# Substitutions in a minibinder for a HicB-like antitoxin domain from Planctomycetota

The target is a HicB-like antitoxin domain-containing protein from Planctomycetota.

Target sequence: MQSKDLTKILKEDVLRKAEKIVAGYKITIEPNQRFSFVGSAVEFPTVLGRGKTQEECLKDTQEALKVAAATMLHFGGNPPKPAPAQSRTEQVNVRVTSAEKDLMTKAAKSLGFRGVGDFIRNTIMECVKSITGA

Starting minibinder sequence: DEEEELIKIIQEELEEAVQDGDEVFDAEEFIEKLMEETGISLKELFKLFLKLMERLADKAKNSKHNRMLQRIAIIIAQVLRRLAKDLEEEEEQ

The predicted pose of the binder on its target:
């Protein structure tokens, strides 16, 4: 019933890929009154680890991050890249009609993106990857 | 049936949890809430969450750009991790 049950869904090759990505994450461990220690990663701040000792908390945090990253990979997403990943310094401008903007905004919200820009970037980059093999 | 009704309850709670976006998810508190609401055991809750993940994986085959599905899937995976640990601790007692 342990981590083995998740491997029915998250294959070993996906877990290995996730582990390599997570190995580069910057993990912070802090005291916490409820859990003794809590851990998180700068790159993936919504994922929380915990433990009675700093060592237990680190291990739990690494496992939580690996599972989260593997889940993203399995569902067709891309986990956050380890810092220092390339910053977004470039801008591309395109004009759209009011109707197009409304549709993009509604789609972004429906699909759980933070905004239209996030939606556009992720959608186009998935398409680029499928075309170029990158 | 009773299983489908439980699944609907859990799905509603999952949707509520994911609405907060980038906030930290407390899987332990979530599990406690669900057990109080449904009255089912840890073992049955674990089986339901495995089923939910399988259903979500099937749905995602046609929705690879859907960040909401990815966020829900991450929450389910964190819940499964905590349930597995809680079940292990229960057996040690």
């Amino acid at each position: 019933m342990q981590s083995k049950d998740l491997t029915k869904i998250l294959k070993e090759d996906v877990l290995r890929k996730a582990e390599k990505i997570v190995a580069g994450y910057k993990i912070t461990i802090e005291p916490n009154q409820r859990f003794s220690f809590v851990g998180s990663a700068v790159e993936f701040p919504t994922v929380l680890g915990r433990g009675k000792t700093q060592e237990e908390c680190l291990k739990d945090t690494q496992e939580a991050l690996k599972v989260a990253a593997a889940t993203m990979l399995h569902f067709g997403g891309n986990p956050p890249k380890p810092a220092p990943a390339q910053s977004r310094t470039e801008q591309v401008n395109v004009r759209v009609t009011s109707a197009e903007k409304d549709l993009m905004t509604k789609a972004a919200k429906s699909l759980g993106f933070r905004g239209v820009g996030d939606f556009i970037r992720n959608t186009i980059m998935e398409c680029v990857k499928s075309i170029t093999g990158a | 049936d009773e299983e489908e009704e439980l699944i609907k309850i859990i799905q509603e709670e999952l949707e509520e949890a994911v609405q907060d976006g980038d906030e930290v998810f407390d899987a332990e508190e979530f599990i406690e809430k669900l057990m109080e609401e449904t009255g089912i055991s840890l073992k049955e809750l674990f089986k339901l969450f495995l089923k939910l993940m399988e259903r979500l994986a099937d749905k995602a085959k046609n929705s690879k750009h859907n960040r909401m599905l990815q966020r829900i899937a991450i929450i389910i995976a964190q819940v499964l991790r905590r349930l597995a640990k809680d079940l292990e601790e229960e057996e040690e007692q």

Every structure, contact and ranking described here was computed rather than measured, so no statement about binding has been tested by experiment.

## Helix 4 against the target's helices

Round 1 combined K64M, in the loop before helix 4, with L80G and E88D, both in helix 4. K64 came only lightly near target G76, L80 packed against target L6, and E88 brushed target Q2. The set ranked far worse than the starting design, which remained the best design so far. The model gave no trustworthy placement for the new complex, so contacts cannot explain the result. Glycine's lack of a side chain to cover L6 is one plausible cause.

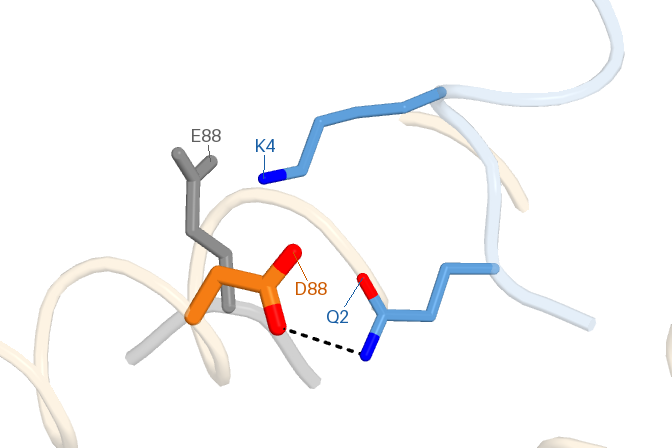
E88D in helix 4, with the old side chain in gray, the new one in orange, and target residues Q2 and K4 in blue. Each close-up shows one of several predicted models, with close polar atoms joined by dashes; only those that persist from model to model count as bonds in the text.

Round 2 paired A77M with D86L, both in helix 4. A77 made light contact with target L6, V67 and T71, whereas D86 had no steady contact. The predicted effect was positive, and both substitutions were carried forward. M77 now packed against target L6, I9, L10, V67 and T71, while L86 still touched nothing steadily. The longer nonpolar side chain at 77 probably covers this greasy patch better, although the two changes were not separated.

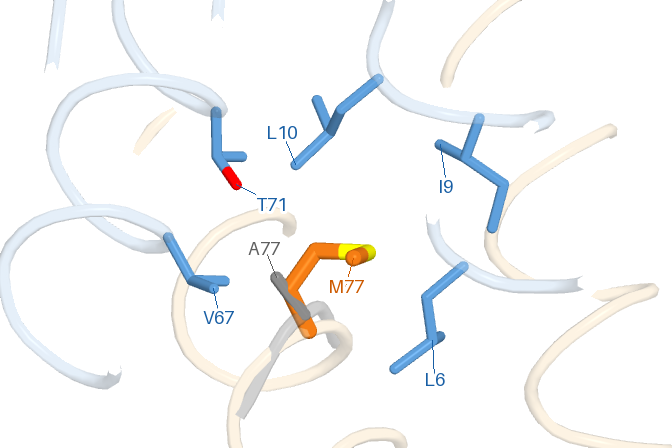
A77M beside target residues L6, I9, L10, V67 and T71.

Round 3 brought M68F and R82Y into helix 4. M68 shared a backbone-to-backbone hydrogen bond with target L111 and packed against G112. R82 formed a salt bridge with target D60 and lay along R50 despite their like charges. Together the substitutions were computed to be unfavorable, and neither was kept. F68 held its backbone bond and gained packing on L111, but Y82 found no steady partner. Losing the charge pair with D60 is the likelier cost.

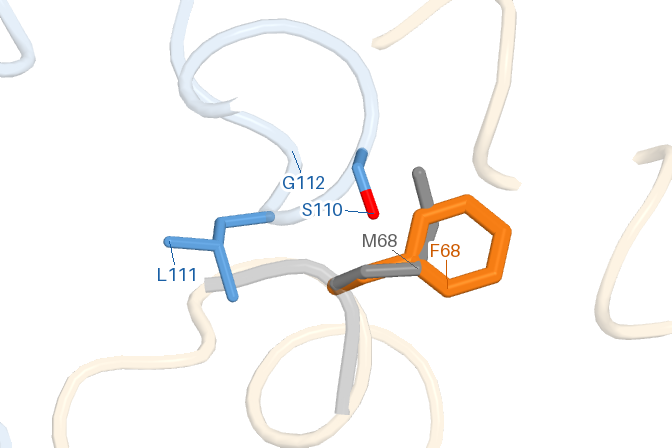
M68F near target residues S110, L111 and G112.

Round 4 tested Q70R and I74L in helix 4. Q70 brushed target M72, F75, G76 and G77; I74 packed against F44, A68, T71 and M72. The pair ranked worse and was dropped. R70 settled on F75 and G77, and L74 kept its helix contacts but lost F44. Nearby, binder R67 lost its backbone bond to L111. The different shape of leucine may fit F44 less well, but the pair leaves the cause open.

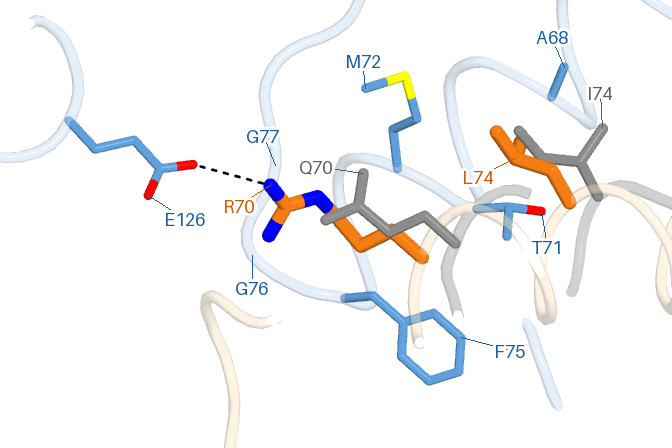
I74L and Q70R, with target residues A68, T71, M72, F75, G76, G77 and E126.

Round 5 placed charge on helix 4 through L80R and A84E. L80 packed against target L6, and A84 against Q2. This version was inferior by the score, by a large margin, and the best design so far stood. Neither new side chain held a steady contact, and the whole binder shifted on the target. A charged arginine is probably a poor replacement for leucine beside nonpolar L6.

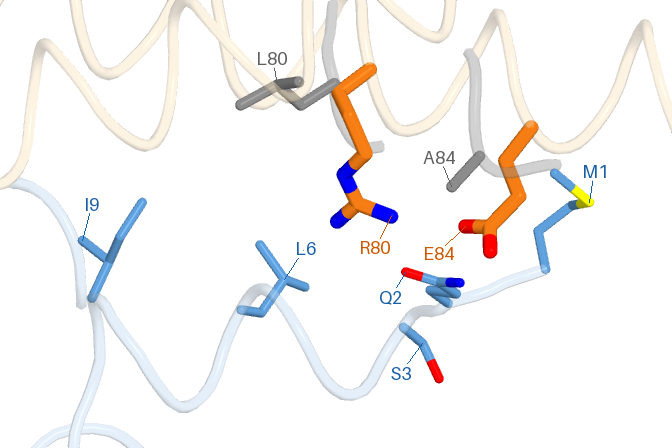
L80R and A84E, with target residues M1, Q2, S3, L6 and I9.

## The loops and the two ends of helix 4

Round 6 joined H65Q, in the loop before helix 4, to Q78W within the helix. H65 brushed target L111, F113 and E126, while the Q78 side chain hydrogen-bonded to the backbone of A64. The combination was expected to reduce affinity strongly and was not kept. Q65 still made only light contacts. W78 gave up the A64 bond and packed against target T46 and V47; binder F25 also lost its backbone bond with T46. Tryptophan may simply be too bulky here.

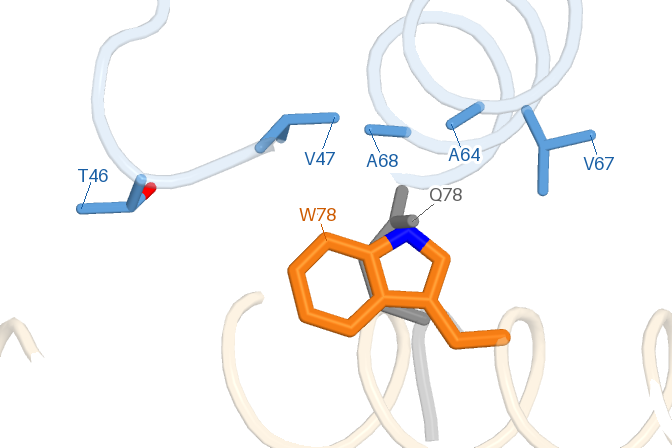
Q78W, with target residues T46, V47, A64, V67 and A68.

Round 7 changed D22G, in the loop before helix 2, and E88F, near the end of helix 4. D22 packed against target P45 and formed a salt bridge with R114; E88 brushed M1, Q2 and S3. The predicted effect was negative, so both were set aside. F88 gained packing on Q2, but G22 held nothing steadily. The lost charge pair with R114 may outweigh that gain.

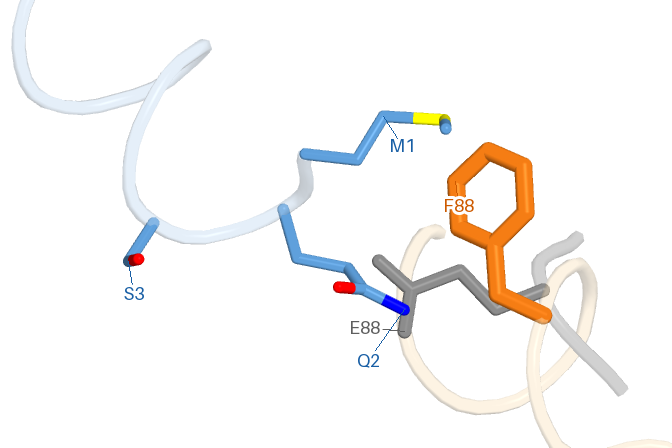
E88F near target residues M1, Q2 and S3.

Round 8 combined V24Y, in the loop before helix 2, with R67Y and R81N in helix 4. V24 packed against target L48. R67 had a backbone bond to L111, packing on G112 and F113, a salt bridge with D118 and a hydrogen bond to N122. R81 paired with D60 and packed against E63 and A64. The trio ranked far worse and was rejected. Y24 stayed on L48, but Y67 kept only F113, and N81 made only light contacts. Losing two positive charges that faced acidic residues probably hurt.

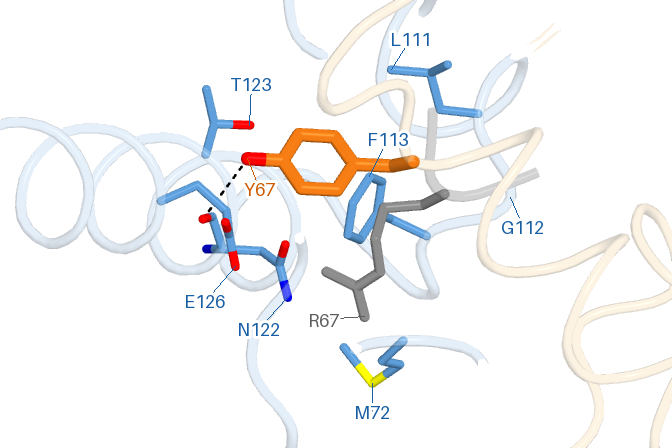
R67Y, with target residues M72, L111, G112, F113, N122, T123 and E126.

Round 9 made D22E in the loop, F46L in helix 3 and I74L in helix 4. D22 still joined P45 and R114, F46 packed against target Q2 and D5, and I74 against F44, A68, T71 and M72. By the score, the result was much inferior to the best design so far, which was retained. E22 only grazed T46, L46 lost steady contact, and L74 again lost F44. Leucine is smaller than phenylalanine and may not fill the space at 46, but the three effects cannot be divided.

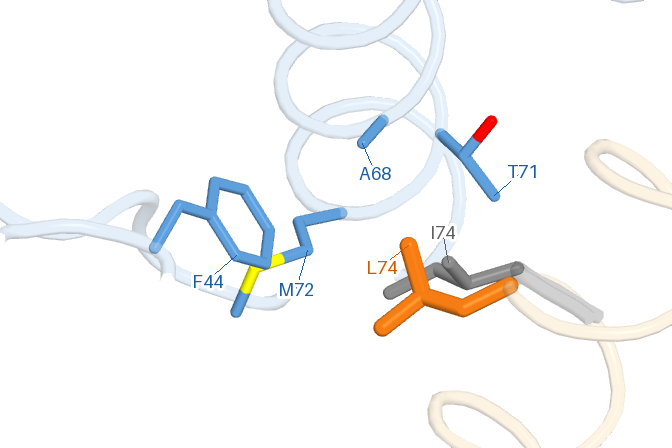
I74L, with target residues F44, A68, T71 and M72.

## Helix 2, its neighboring loop and target R50

Round 10 introduced E28T in helix 2 and L87F in helix 4. E28 packed against target F35 and R50 and formed a salt bridge with R50; L87 packed against Q2. The computed ranking was essentially unchanged, and the substitutions were not carried forward. T28 still lay against R50 but could not pair with its charge. Binder D26 switched its salt bridge from R34 to R50, perhaps offsetting that loss, while F87 moved onto M1.

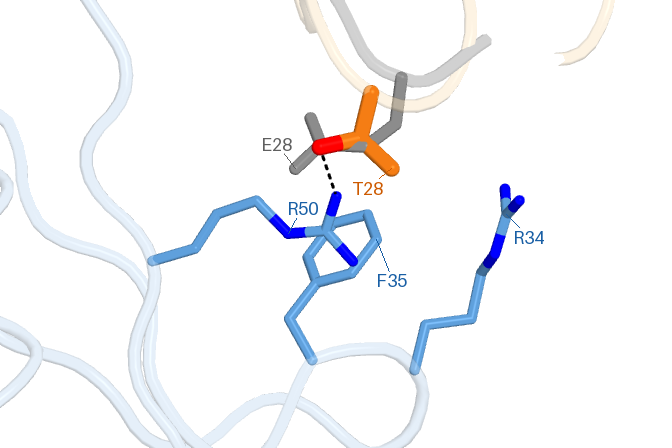
E28T, with target residues R34, F35 and R50.

Round 11 altered F25T and N66M in loops and A60V in helix 3. F25 shared a backbone-to-backbone hydrogen bond with target T46, N66 packed against L111, and A60 against F75. Overall, the change was computed to be unfavorable and was discarded. T25 lost its steady contact, V60 remained on F75, and M66 merely grazed F75 and G76. Binder R67 also lost its backbone bond with L111. Fewer backbone bonds may explain the drop.

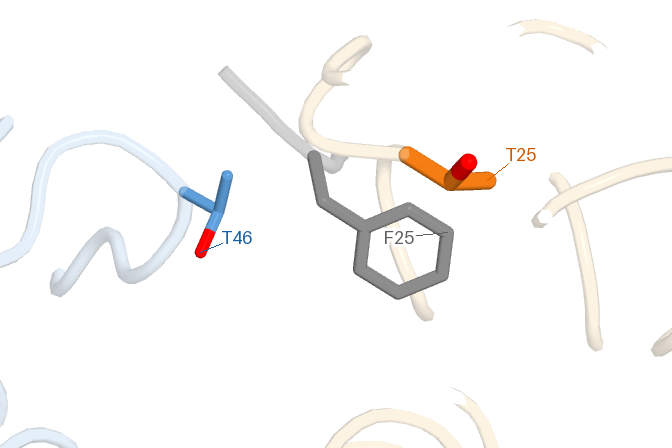
F25T beside target residue T46.

Round 12 joined H65Y, in the loop, to R67Y and R82N in helix 4. H65 made light contacts with target L111, F113 and E126; R67 held its network around L111, D118 and N122; R82 paired with D60 and lay along R50. Affinity was expected to fall sharply, and the best design so far did not change. Y65 packed against E126, and Y67 gained hydrogen bonds to E126 and the backbone of N122. N82 only grazed R50. The lost charge pairs with D118 and D60 may have cost more than tyrosine's new contacts returned.

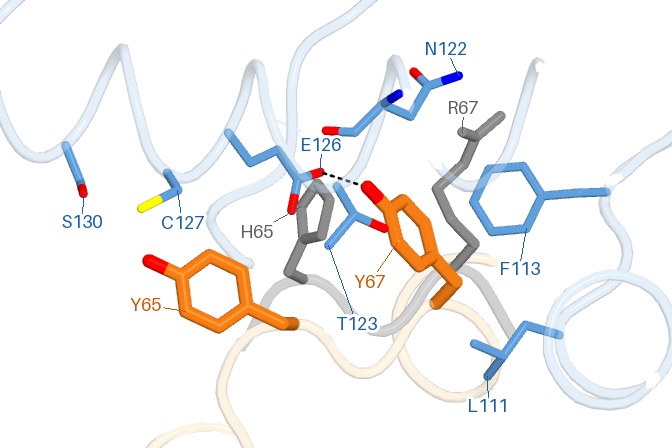
R67Y and H65Y, with target residues L111, F113, N122, T123, E126, C127 and S130.

## The loop before helix 2 and the middle of helix 4

Round 13 put V24P in the loop and R71H and Q78L in helix 4. V24 packed against target L48. The side chains of R71 and Q78 hydrogen-bonded to the backbones of G112 and A64, respectively. This design was superior by the score, and all three substitutions were carried forward. P24 stayed on L48, H71 lost its steady contact, and L78 packed against A64. A nonpolar side chain probably suits the alanine, but the individual contributions remain unknown.

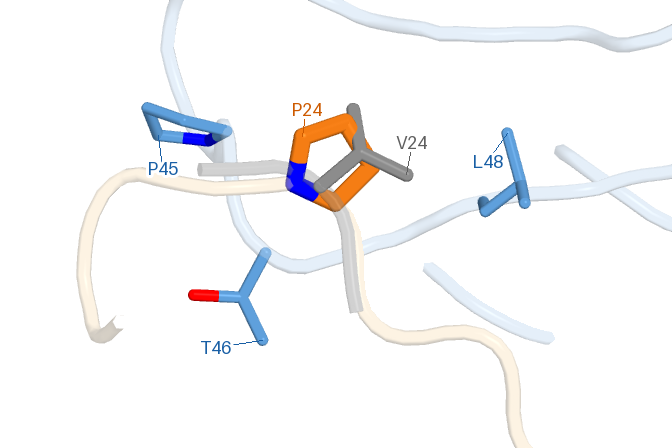
V24P, with target residues P45, T46 and L48.

Round 14 changed A60Q in helix 3 and R81F and A84D in helix 4. A60 packed against target F75 and A84 against Q2. R81 now formed salt bridges with both D60 and E63 and packed against A64 and V67. The trio ranked far worse and was dropped. With no dependable placement of the binder, the contacts offer no explanation. Putting larger, polar side chains where two small alanines had packed is one possible problem.

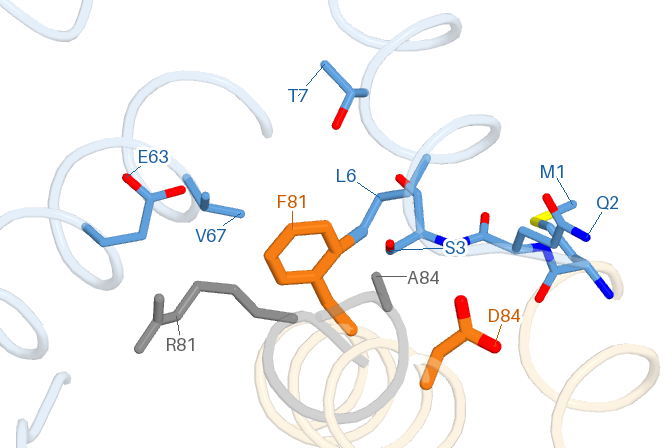
R81F and A84D, with target residues M1, Q2, S3, L6, T7, E63 and V67.

Round 15 tried E29A in helix 2 and L80M in helix 4. E29 brushed target R34, and L80 packed against L6. The score barely distinguished this design from the best so far, so neither substitution was adopted. A29 had no steady contact, while M80 covered both L6 and I9. Methionine probably works here because it remains nonpolar.

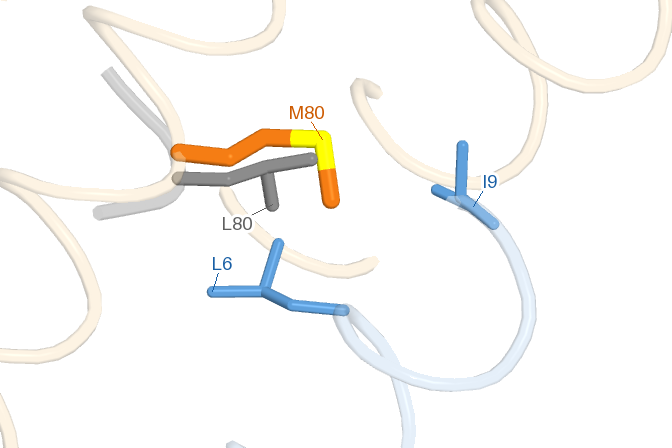
L80M beside target residues L6 and I9.

Round 16 combined E23L, in the loop, with R81W in helix 4. E23 brushed target P45 and T46; R81 paired with D60 and E63 while packing against A64 and V67. No meaningful change in predicted affinity emerged, and the earlier design was kept. L23 packed against P45 and G112, and W81 lay against all four of R81's former partners. Tryptophan's broad surface may have compensated for the missing charge.

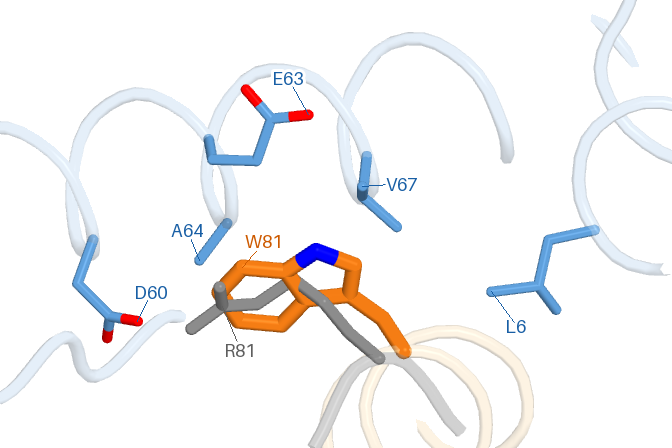
R81W, with target residues L6, D60, E63, A64 and V67.

## Helix 3 and the target's N-terminus

Round 17 repeated E23L and added F46Y and K47E in helix 3. E23 made its light contacts with P45 and T46, F46 packed against target Q2 and D5, and K47 touched nothing steadily. The design ranked about level and was not carried forward. L23 again reached P45 and G112, while E47 remained without a partner. Y46 packed against M1 and D5 and hydrogen-bonded to D5, a polar contact that phenylalanine cannot make with its side chain.

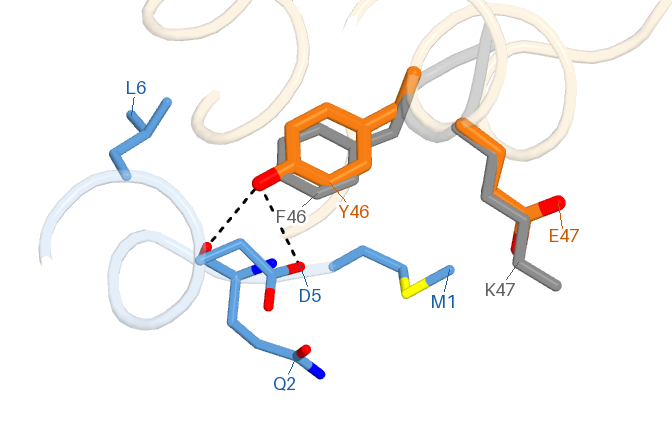
F46Y and K47E, with target residues M1, Q2, D5 and L6.

Round 18 paired L56I in helix 3 with E88M in helix 4. L56 packed against target F75, and E88 hydrogen-bonded to S3. The predicted effect was negative, leaving the best design so far in place. I56 only grazed F75, while M88 exchanged the S3 bond for packing on Q2. Weaker cover of F75 may have contributed, though the pair does not settle it.

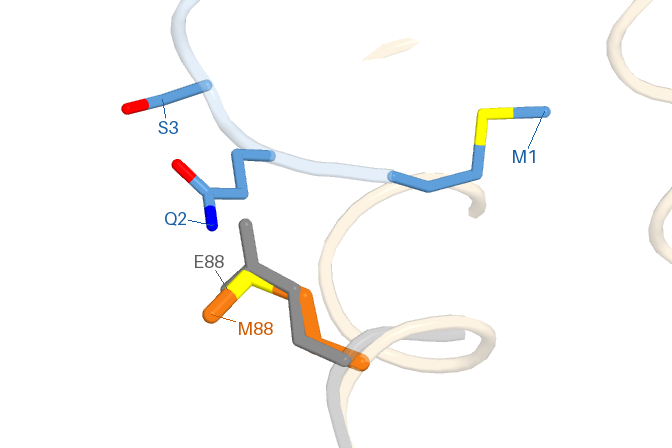
E88M, with target residues M1, Q2 and S3.

Round 19 joined D26G, in the loop before helix 2, to F46Y in helix 3. D26 formed a salt bridge with target R34 and packed against F35; F46 packed against Q2 and D5. Together they were computed to be favorable and were carried forward. G26 made no steady contact, Y46 hydrogen-bonded to D5, and binder L50 also packed against D5. The polar bond at D5 may help, but the contacts do not explain why losing D26 was tolerated.

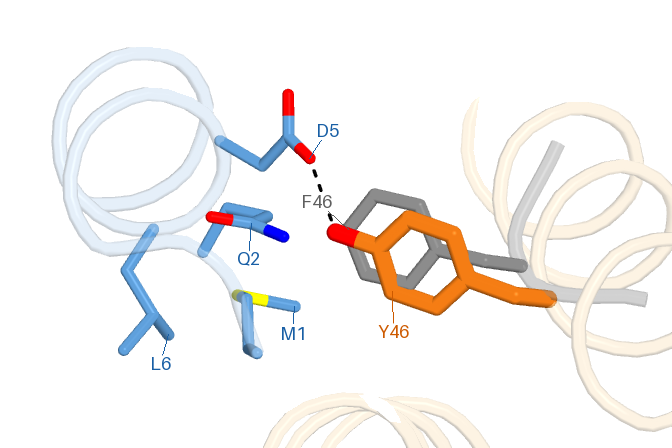
F46Y, with target residues M1, Q2, D5 and L6.

## The assembled interface

The overall best design is the one from round 19. It carries V24P, D26G, F46Y, R71H, A77M, Q78L and D86L, and ranked far better than the starting design.

Final minibinder sequence: DEEEELIKIIQEELEEAVQDGDEPFGAEEFIEKLMEETGISLKELYKLFLKLMERLADKAKNSKHNRMLQHIAIIIMLVLRRLAKLLEEEEEQ

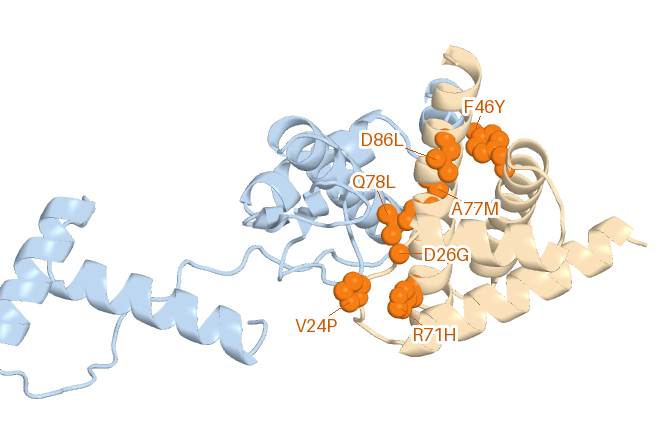
The whole final complex, with the target in pale blue, the binder in pale orange, and side chains that differ from the start as orange spheres.

## What this target wants from a binder

The predictions favor a nonpolar core on helix 4. Position 77 suits a long, flexible side chain such as methionine, which reaches target L6, I9, L10, V67 and T71. Position 80 should stay nonpolar: leucine and methionine ranked alike, while the sets containing glycine or arginine fell far behind. I74 is best left alone, since both sets with leucine there lost F44 and ranked lower. At 78, leucine is favored over tryptophan, though each came with other changes.

Around that core, charge matters. R82 faces target D60, and both sets that replaced it ranked lower. R67 appears similarly valuable near D118. R81 pairs with D60 and E63, yet tryptophan held its rank there, so broad contact may sometimes substitute for charge. In the final model, E28 pairs with R50, while E29 and E32 pair with R34; changes at 28 and 29 left the rank level, so neither looks indispensable alone.

On helix 3, an aromatic residue at 46 is favored near D5, with tyrosine adding a hydrogen bond, and small A60 sits well against F75. In the loop, P24 keeps contact with L48, and F25 offers a backbone bond to T46. The main things to avoid are charge facing L6, polar or acidic groups in place of the small alanines at 60 and 84, and loss of the arginines facing acidic residues. Because most substitutions were tested together, these remain computed tendencies rather than proven rules.